# Mutating a minibinder against an XRE family regulator

The target is an XRE family transcriptional regulator from Gammaproteobacteria.

Target sequence: MSKLAQKIKLRMSELGINQQELAELVGLSQVSVHKLVSGKTGSTTKIFEIAKALQCDPSWLVGDEDVPVEINHTKSAAESNANWSGGIETWDDSTPLRDDEVEIPFLNEVELSAGNGAVCSKEYEGPKLRFSKATLRRGNIQQENVVCVNISGNSMEPVMPNRATVGVDTGEKYVVDGDIYAIDHDGLLRIKILQNLPGGGLRLRSFNSDEYPDENYDAESRKLIRIIGRIFWYSVLTFK

Starting binder: MRVVLLIRVEDEDGNVVEEEVVIEIDDDDPDVARVEVLQLRGAADRETQLEANRVMEREVREVIEEYRRRRRR

Co-folded model of the target and the binder:
Amino acid sequence: MSKLAQKIKLRMSELGINQQELAELVGLSQVSVHKLVSGKTGSTTKIFEIAKALQCDPSWLVGDEDVPVEINHTKSAAESNANWSGGIETWDDSTPLRDDEVEIPFLNEVELSAGNGAVCSKEYEGPKLRFSKATLRRGNIQQENVVCVNISGNSMEPVMPNRATVGVDTGEKYVVDGDIYAIDHDGLLRIKILQNLPGGGLRLRSFNSDEYPDENYDAESRKLIRIIGRIFWYSVLTFK
Amino acid sequence: MRVVLLIRVEDEDGNVVEEEVVIEIDDDDPDVARVEVLQLRGAADRETQLEANRVMEREVREVIEEYRRRRRR
Repeated sequence: MSKLAQKIKLRMSELGINQQELAELVGLSQVSVHKLVSGKTGSTTKIFEIAKALQCDPSWLVGDEDVPVEINHTKSAAESNANWSGGIETWDDSTPLRDDEVEIPFLNEVELSAGNGAVCSKEYEGPKLRFSKATLRRGNIQQENVVCVNISGNSMEPVMPNRATVGVDTGEKYVVDGDIYAIDHDGLLRIKILQNLPGGGLRLRSFNSDEYPDENYDAESRKLIRIIGRIFWYSVLTFK
Repeated sequence: MRVVLLIRVEDEDGNVVEEEVVIEIDDDDPDVARVEVLQLRGAADRETQLEANRVMEREVREVIEEYRRRRRR
């Protein structure tokens, strides 16, 4: 891959813009931008426009100099939409359940590993978490399948740090490559990124891959792994 | 206070992560924030998911810091 392609990719990643957005900023087709980024084209007549769009020095972009000269971060992912009616509310057991809320069981590791997935909140008498009905609808998730647990350990950091609360859809047991699952691995509850391997095997991945390398299981050894459900939601408390 | 972000990250191979991020800051204790993430489109690729997390962490931090600045006035 040419240094031009590498630098364009780097700046796109740092600014959070995709190939279509770059193409629009520069006045090129998306196909032309793809060829530049993939290294299939080593030059362009639009160097100044690209450098302006990527907020970098044109001479750095085409030169052998190291990365980066300067970047201006622009919020491009979202707008703030703070709404006082949507503020944080405190509650206890005496607070009425709102019409747009449901209660979801909050299970410990033993309860989840026992293999009985979520039942509706009427049947469960332990701790519960209140969830927006709209959230479940957006995820196409059946309420009776949903349970919550806390993560223990650091294998899914930084995405899901220790003590994060996760929502598990126990109706989703078919492995989609790259999705995150709660699994019962020979009696141990684990949260891992799963990938199917040829021959019926399974790969377990952690976000904290420096400390927790990929684990590959063939079809036979995979039999010790039971899929509990897909992680569709998580919540992290932050303190400062 | 409640802020909702939609974060979308797409790589050169067409892998997409799309997440709705809700930030809730307690008006009575603004040093505590709750961040909730709904994964609308999964982590088909680990590197793409890690990029989305880096973007999310940056944007969430900026929202929380701005809110705390406004409260101190």

Nothing here comes from a binding experiment; every structure and outcome is predicted.

## p.Glu36Tyr

What is the predicted effect of p.Glu36Tyr on binding? Decline. The binder's Glu36, on its third strand, rests against target Trp233. With tyrosine, the candidate cannot be placed reliably, so there are no new contacts to explain the loss. The starting design remains the incumbent, the best so far.

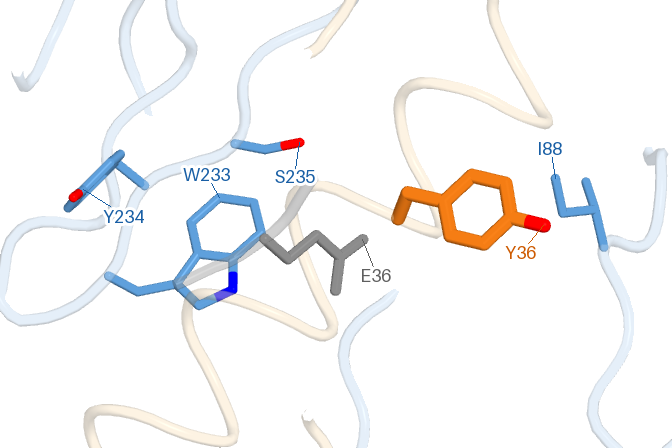
p.Glu36Tyr overlaid on the earlier pose, with the old side chain gray, the new one orange, and target residues, including Trp233 and Ser235, blue. Throughout, dashed lines are the polar contacts of just the one model drawn; the text follows the consensus of the predictions, so the two can differ.

## p.Glu36Gln

How does the p.Glu36Gln candidate compare with the incumbent? It is predicted to bind more weakly. Glutamine keeps roughly the shape that lies against target Trp233, yet the binding arrangement becomes uncertain. This hints that the negative charge matters, and glutamate stays.

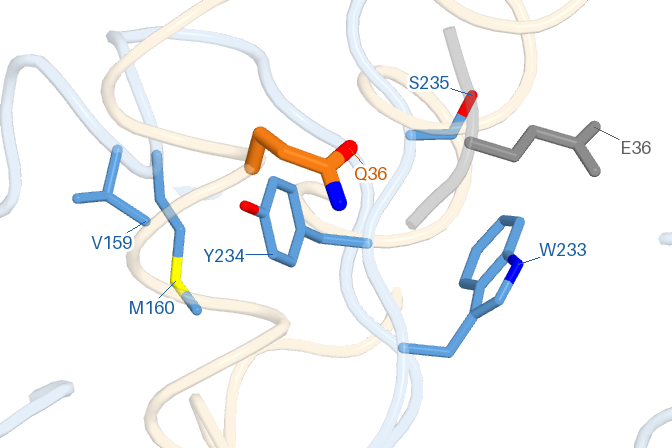
p.Glu36Gln overlaid on the earlier pose, near target Met160, Trp233 and Ser235.

## p.Leu6Asp

Does p.Leu6Asp improve or worsen predicted binding? It improves it greatly. Leu6, on the binder's first strand, has no lasting target contact, whereas aspartate forms a salt bridge with target Arg138. The binder also shifts, and its Leu38 now meets target Gly139. The gain could come from the charge pair, the removal of leucine or the repositioning. This candidate becomes the incumbent.

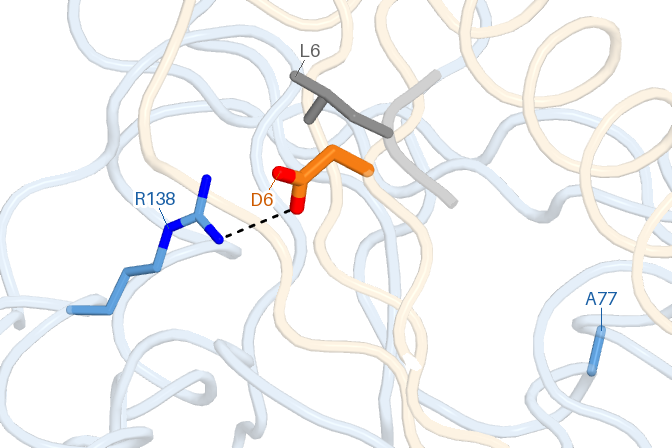
p.Leu6Asp with target Ala77 and Arg138.

## p.Gln39Met

Suppose p.Gln39Met is present: is this a poorer binder? No, it is predicted to be a better one. Binder Gln39, on the third strand, makes a backbone hydrogen bond with target Phe232. Methionine keeps it and also nestles against target Met160, Phe232 and Tyr234. A flexible, nonpolar side chain probably suits this hydrophobic patch better than an amide. The mutation is carried forward.

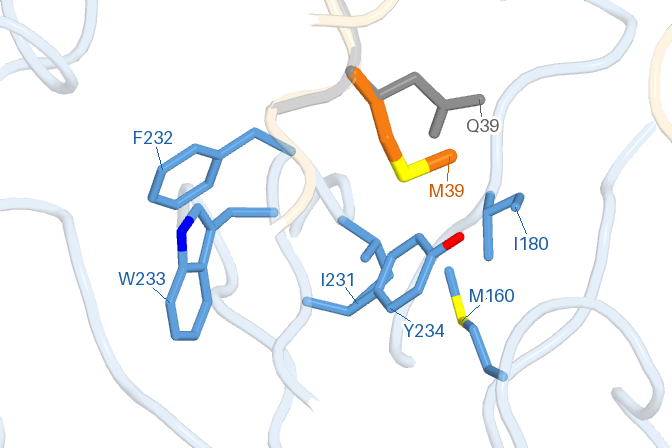
p.Gln39Met with target Met160, Phe232 and Tyr234.

## p.Gln49His

What effect is p.Gln49His expected to have on binding? Essentially none. In the binder's helix, both residues lean on target Phe207, and histidine adds a hydrogen bond to the backbone of target Gly178. Binder Asp31 and Met39 also gain packing against target Lys240 and Ile231, respectively. These additions bring no clear benefit, and the incumbent stands.

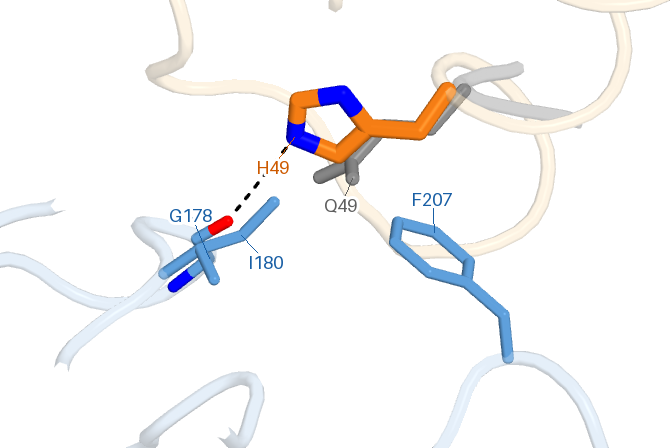
p.Gln49His with target Gly178, Ile180 and Phe207.

## p.Arg46Lys

How does the p.Arg46Lys candidate bind relative to the incumbent? About equally, by prediction. Arg46, in the binder's helix, touches target Ile193 and Phe207, bonds to the backbone of target Ser206 and forms a salt bridge with target Asp214. Lysine keeps the packing but trades those polar links for a hydrogen bond to target Ser209. Both sit near the target's positive Arg205, which lysine also touches. Either long, basic side chain seems acceptable, and arginine stays.

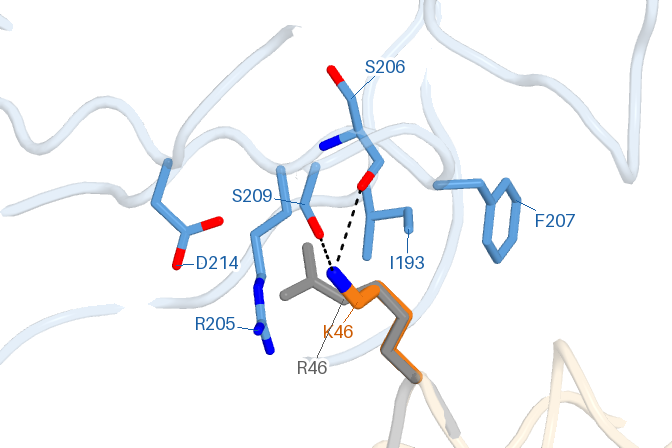
p.Arg46Lys with target Ile193, Arg205, Phe207, Ser209 and Asp214.

## p.Met39Tyr

Does p.Met39Tyr help or hurt binding? Neither; the prediction looks neutral. Tyrosine preserves methionine's backbone bond and packing while also reaching target Ile180 and Ile231. The patch apparently accepts a ring without rewarding the extra bulk, so the incumbent keeps methionine.

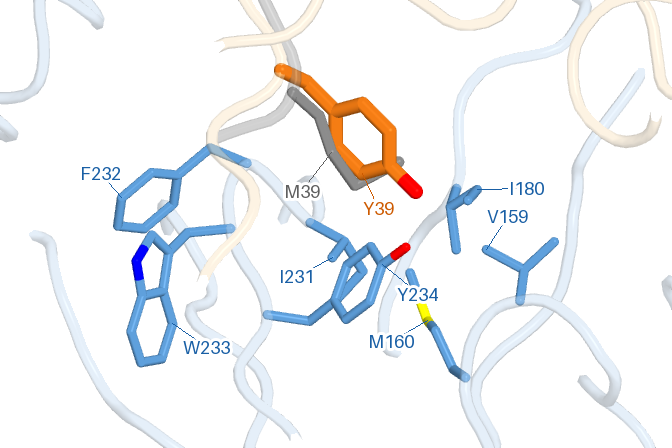
p.Met39Tyr with target Met160, Ile180, Ile231, Phe232 and Tyr234.

## p.Val32Phe

With p.Val32Phe in place, does the binder become poorer? Yes, it is predicted to be far poorer. Val32, early in the binder's third strand, sits against target Phe239. The phenylalanine candidate has no dependable placement and is dropped. Its ring may be too large for the space valine occupies.

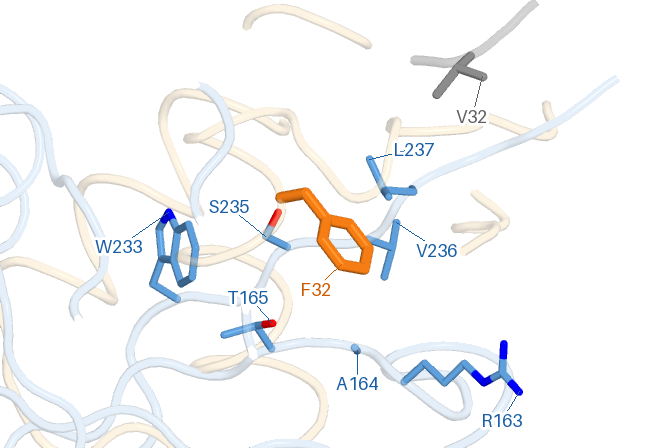
p.Val32Phe overlaid on the earlier pose, with target Arg163, Ser235 and Leu237.

## p.Ala44His

What is the computed binding consequence of p.Ala44His? None to speak of. Ala44, in a binder loop, only grazes target Asp177 and Gly178. Histidine makes a hydrogen bond to the backbone of that aspartate, but perhaps this merely replaces a bond to water. The incumbent is unchanged.

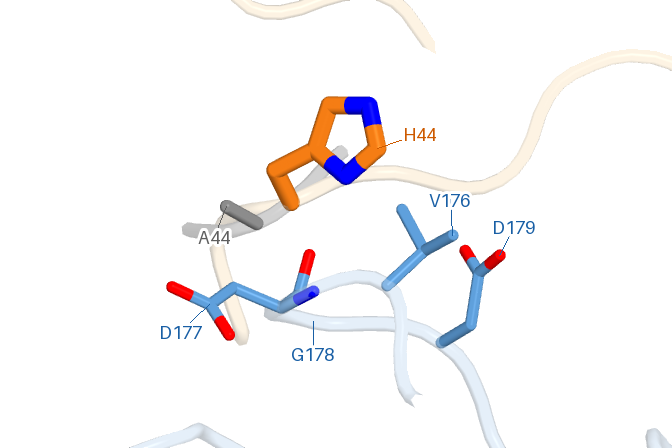
p.Ala44His near target Asp177 and Gly178, with the old binder overlaid on the new pose.

## p.Val32Ile and p.Ala44Ser

How does a candidate with both p.Val32Ile and p.Ala44Ser compare? It is expected to bind much as the incumbent does. Isoleucine keeps valine's contact with target Phe239 and adds target Leu237, while serine, like alanine, just brushes target Gly178. Binder Asp31 and Met39 pick up packing with target Lys240 and Ile231. A modest branched side chain seems tolerable at position 32, though the pairing obscures individual effects. Neither mutation is kept.

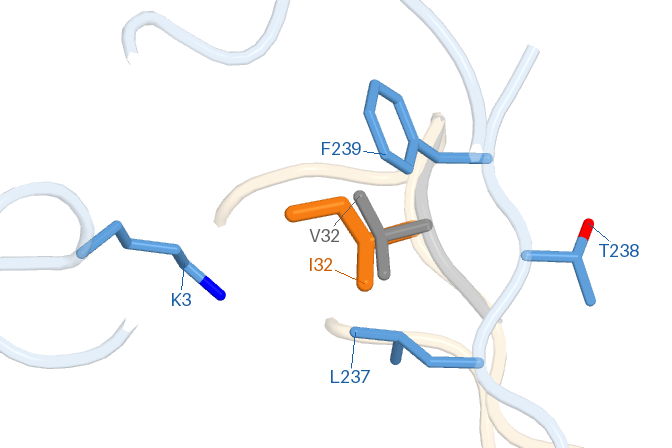
p.Val32Ile near target Leu237 and Phe239, with the old binder overlaid on the new pose.

## p.Glu36Thr

Is predicted binding better or worse with p.Glu36Thr? Worse. Threonine retains glutamate's contact with target Trp233 and both touches and hydrogen bonds to target Ser235. The binder shifts, bringing its Asp31 against target Lys240 and its Val32 against target Leu237. These gains do not explain the decline. Tyrosine, glutamine and threonine all remove a negative charge, a possible common cause, although no salt bridge is seen here. Glutamate stays.

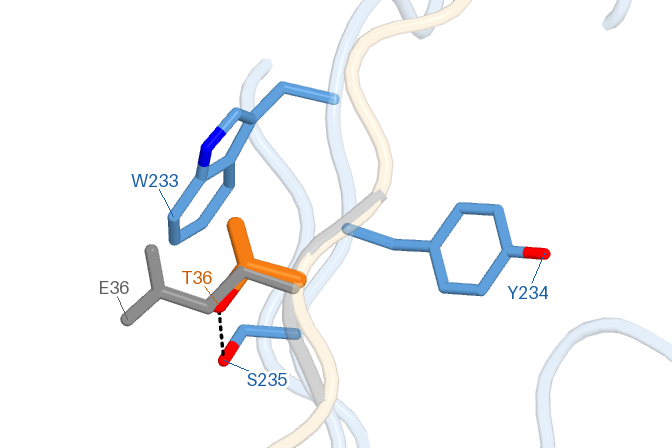
p.Glu36Thr near target Trp233 and Ser235, with the old binder overlaid on the new pose.

## p.Asp6Ser and p.Ala33Val

Suppose p.Asp6Ser and p.Ala33Val arrive together: does binding suffer? No, it is modelled as about as good as before. Serine gives up the salt bridge to target Arg138, while valine keeps alanine's backbone bond with target Thr238. As the binder moves, its Glu20 loses packing against target Arg138, and its Asp31 loses a backbone bond with target Lys240.

The earlier gain at position 6 may therefore owe more to removing leucine than to adding charge, unless valine is compensating here. The incumbent retains Asp6 and Ala33.

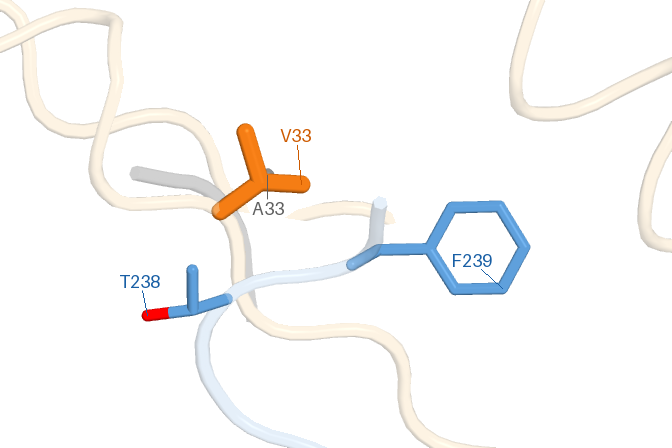
p.Ala33Val near target Thr238 and Phe239, with the old binder overlaid on the new pose.

## p.Val37Ile

What change in binding is predicted for p.Val37Ile? Practically none. On the binder's third strand, both residues lie against target Tyr234 and pair with its backbone. Binder Val35 gains a backbone hydrogen bond to target Ser235. The extra carbon appears to fit without helping, and valine remains.

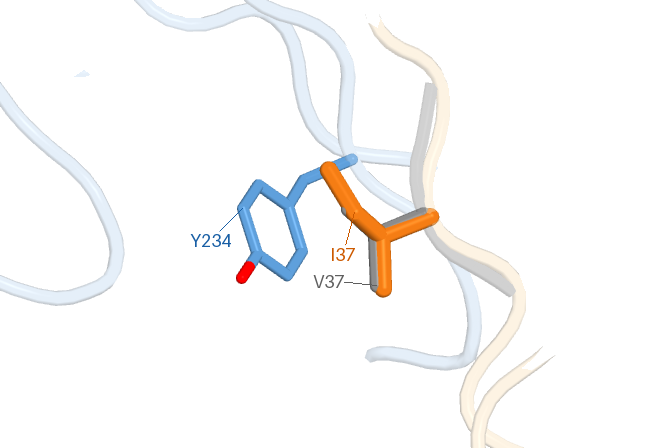
p.Val37Ile with target Tyr234.

## p.Val37Ala

How does p.Val37Ala fare against the incumbent? It is predicted to bind far more weakly, and no trustworthy arrangement emerges. Alanine could still make the backbone bond, but offers less surface to target Tyr234 and favors strands less than valine or isoleucine. Either difference could account for the loss. The candidate is set aside.

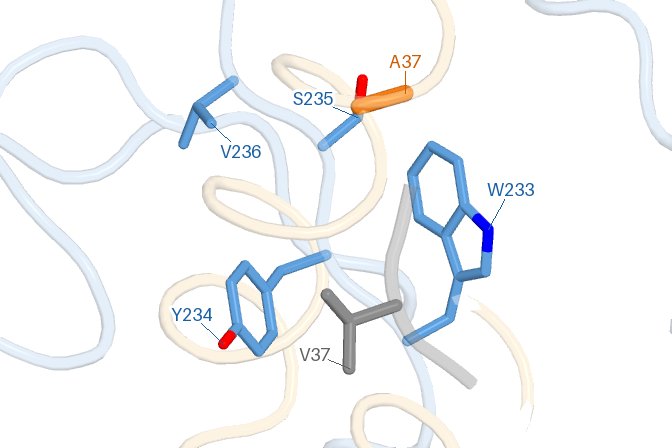
p.Val37Ala overlaid on the earlier pose, near target Tyr234 and Val236.

## p.Arg34Glu and p.Asn53His

Do p.Arg34Glu and p.Asn53His together improve or worsen predicted binding? They improve it. On the binder's third strand, glutamate keeps arginine's contact with target Leu237 and adds a hydrogen bond to target Ser235. In its helix, histidine keeps asparagine's packing against target Pro158 and Val159 and bonds to that proline's backbone. Binder Asp31 also settles against target Lys240. Either new hydrogen bond might contribute, but neither mutation can be credited alone. Both join the incumbent.

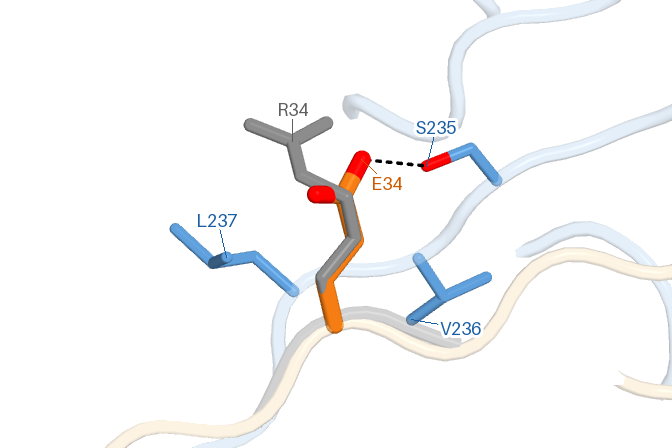
p.Arg34Glu near target Ser235 and Leu237, with the old binder overlaid on the new pose.

## p.Ile25Leu

If p.Ile25Leu is introduced, is the binder poorer? Yes, according to the prediction. Neither residue at this second-strand position holds a consistent target contact, yet binder Asp31 and Leu38 lose their packing with target Lys240 and Gly139. The effect is presumably indirect, passing through the binder's own fold. Isoleucine stays.

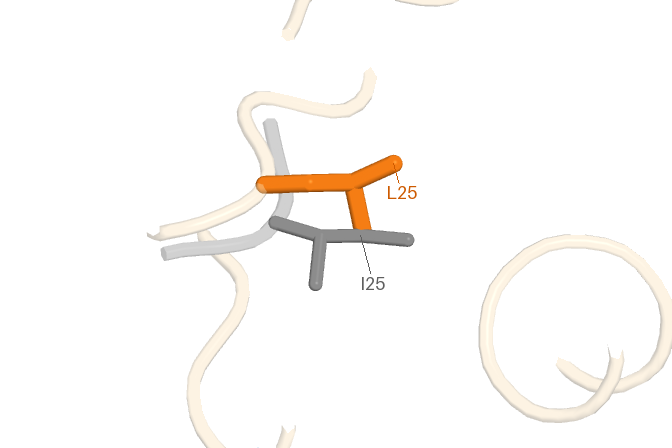
p.Ile25Leu, with no target residue close enough to draw.

## p.Leu38Val

Which word describes the expected effect of p.Leu38Val on binding? Decline. Leu38, on the binder's third strand, fits against target Thr135, Arg138, Gly139 and Phe232. Valine merely skims target Thr135, Phe232 and Trp233, probably because it is too short to fill the space beside the target's helix. The incumbent keeps leucine.

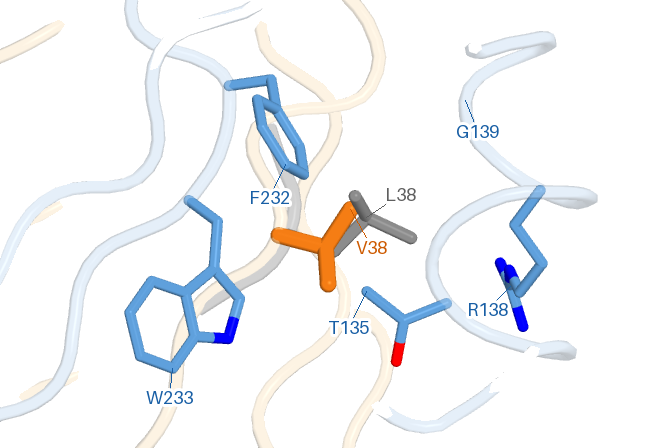
p.Leu38Val with target Thr135, Arg138, Gly139 and Phe232.

## The resulting design

The best design overall carries p.Leu6Asp, p.Arg34Glu, p.Gln39Met and p.Asn53His. It is predicted to bind far better than the start, with a confidently modelled interface.

Final sequence: MRVVLDIRVEDEDGNVVEEEVVIEIDDDDPDVAEVEVLMLRGAADRETQLEAHRVMEREVREVIEEYRRRRRR

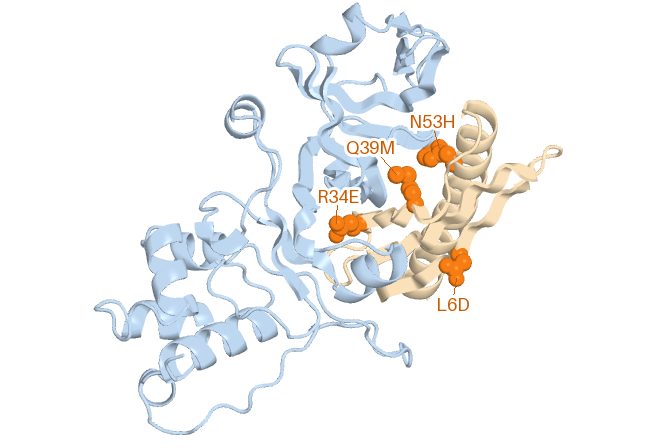
The final complex, with the target pale blue, the binder pale orange and the mutated side chains as orange spheres.

## What this target wants

The predictions favor a binder whose residues 31 to 39 pair, backbone to backbone, with the target from Lys240 back to Phe232. Along that stretch of the binder, they favor valine or isoleucine at 32 and 37, glutamate at 36, leucine at 38, and a large side chain with hydrophobic surface, methionine or tyrosine, at 39.

Near target Arg138, the best design places acidic Asp6 and Glu20, though the salt bridge from position 6 may be dispensable. The binder's helix covers target Phe207 with arginine or lysine at 46, glutamine or histidine at 49, and Leu50. Binder His53, beside target Pro158, is favored jointly with Glu34.

The predictions argue against phenylalanine at binder position 32, shorter side chains at 37 or 38, uncharged replacements at 36, and leucine at 6 or 25. They also caution against chasing hydrogen bonds alone, since several candidates gain one without improving.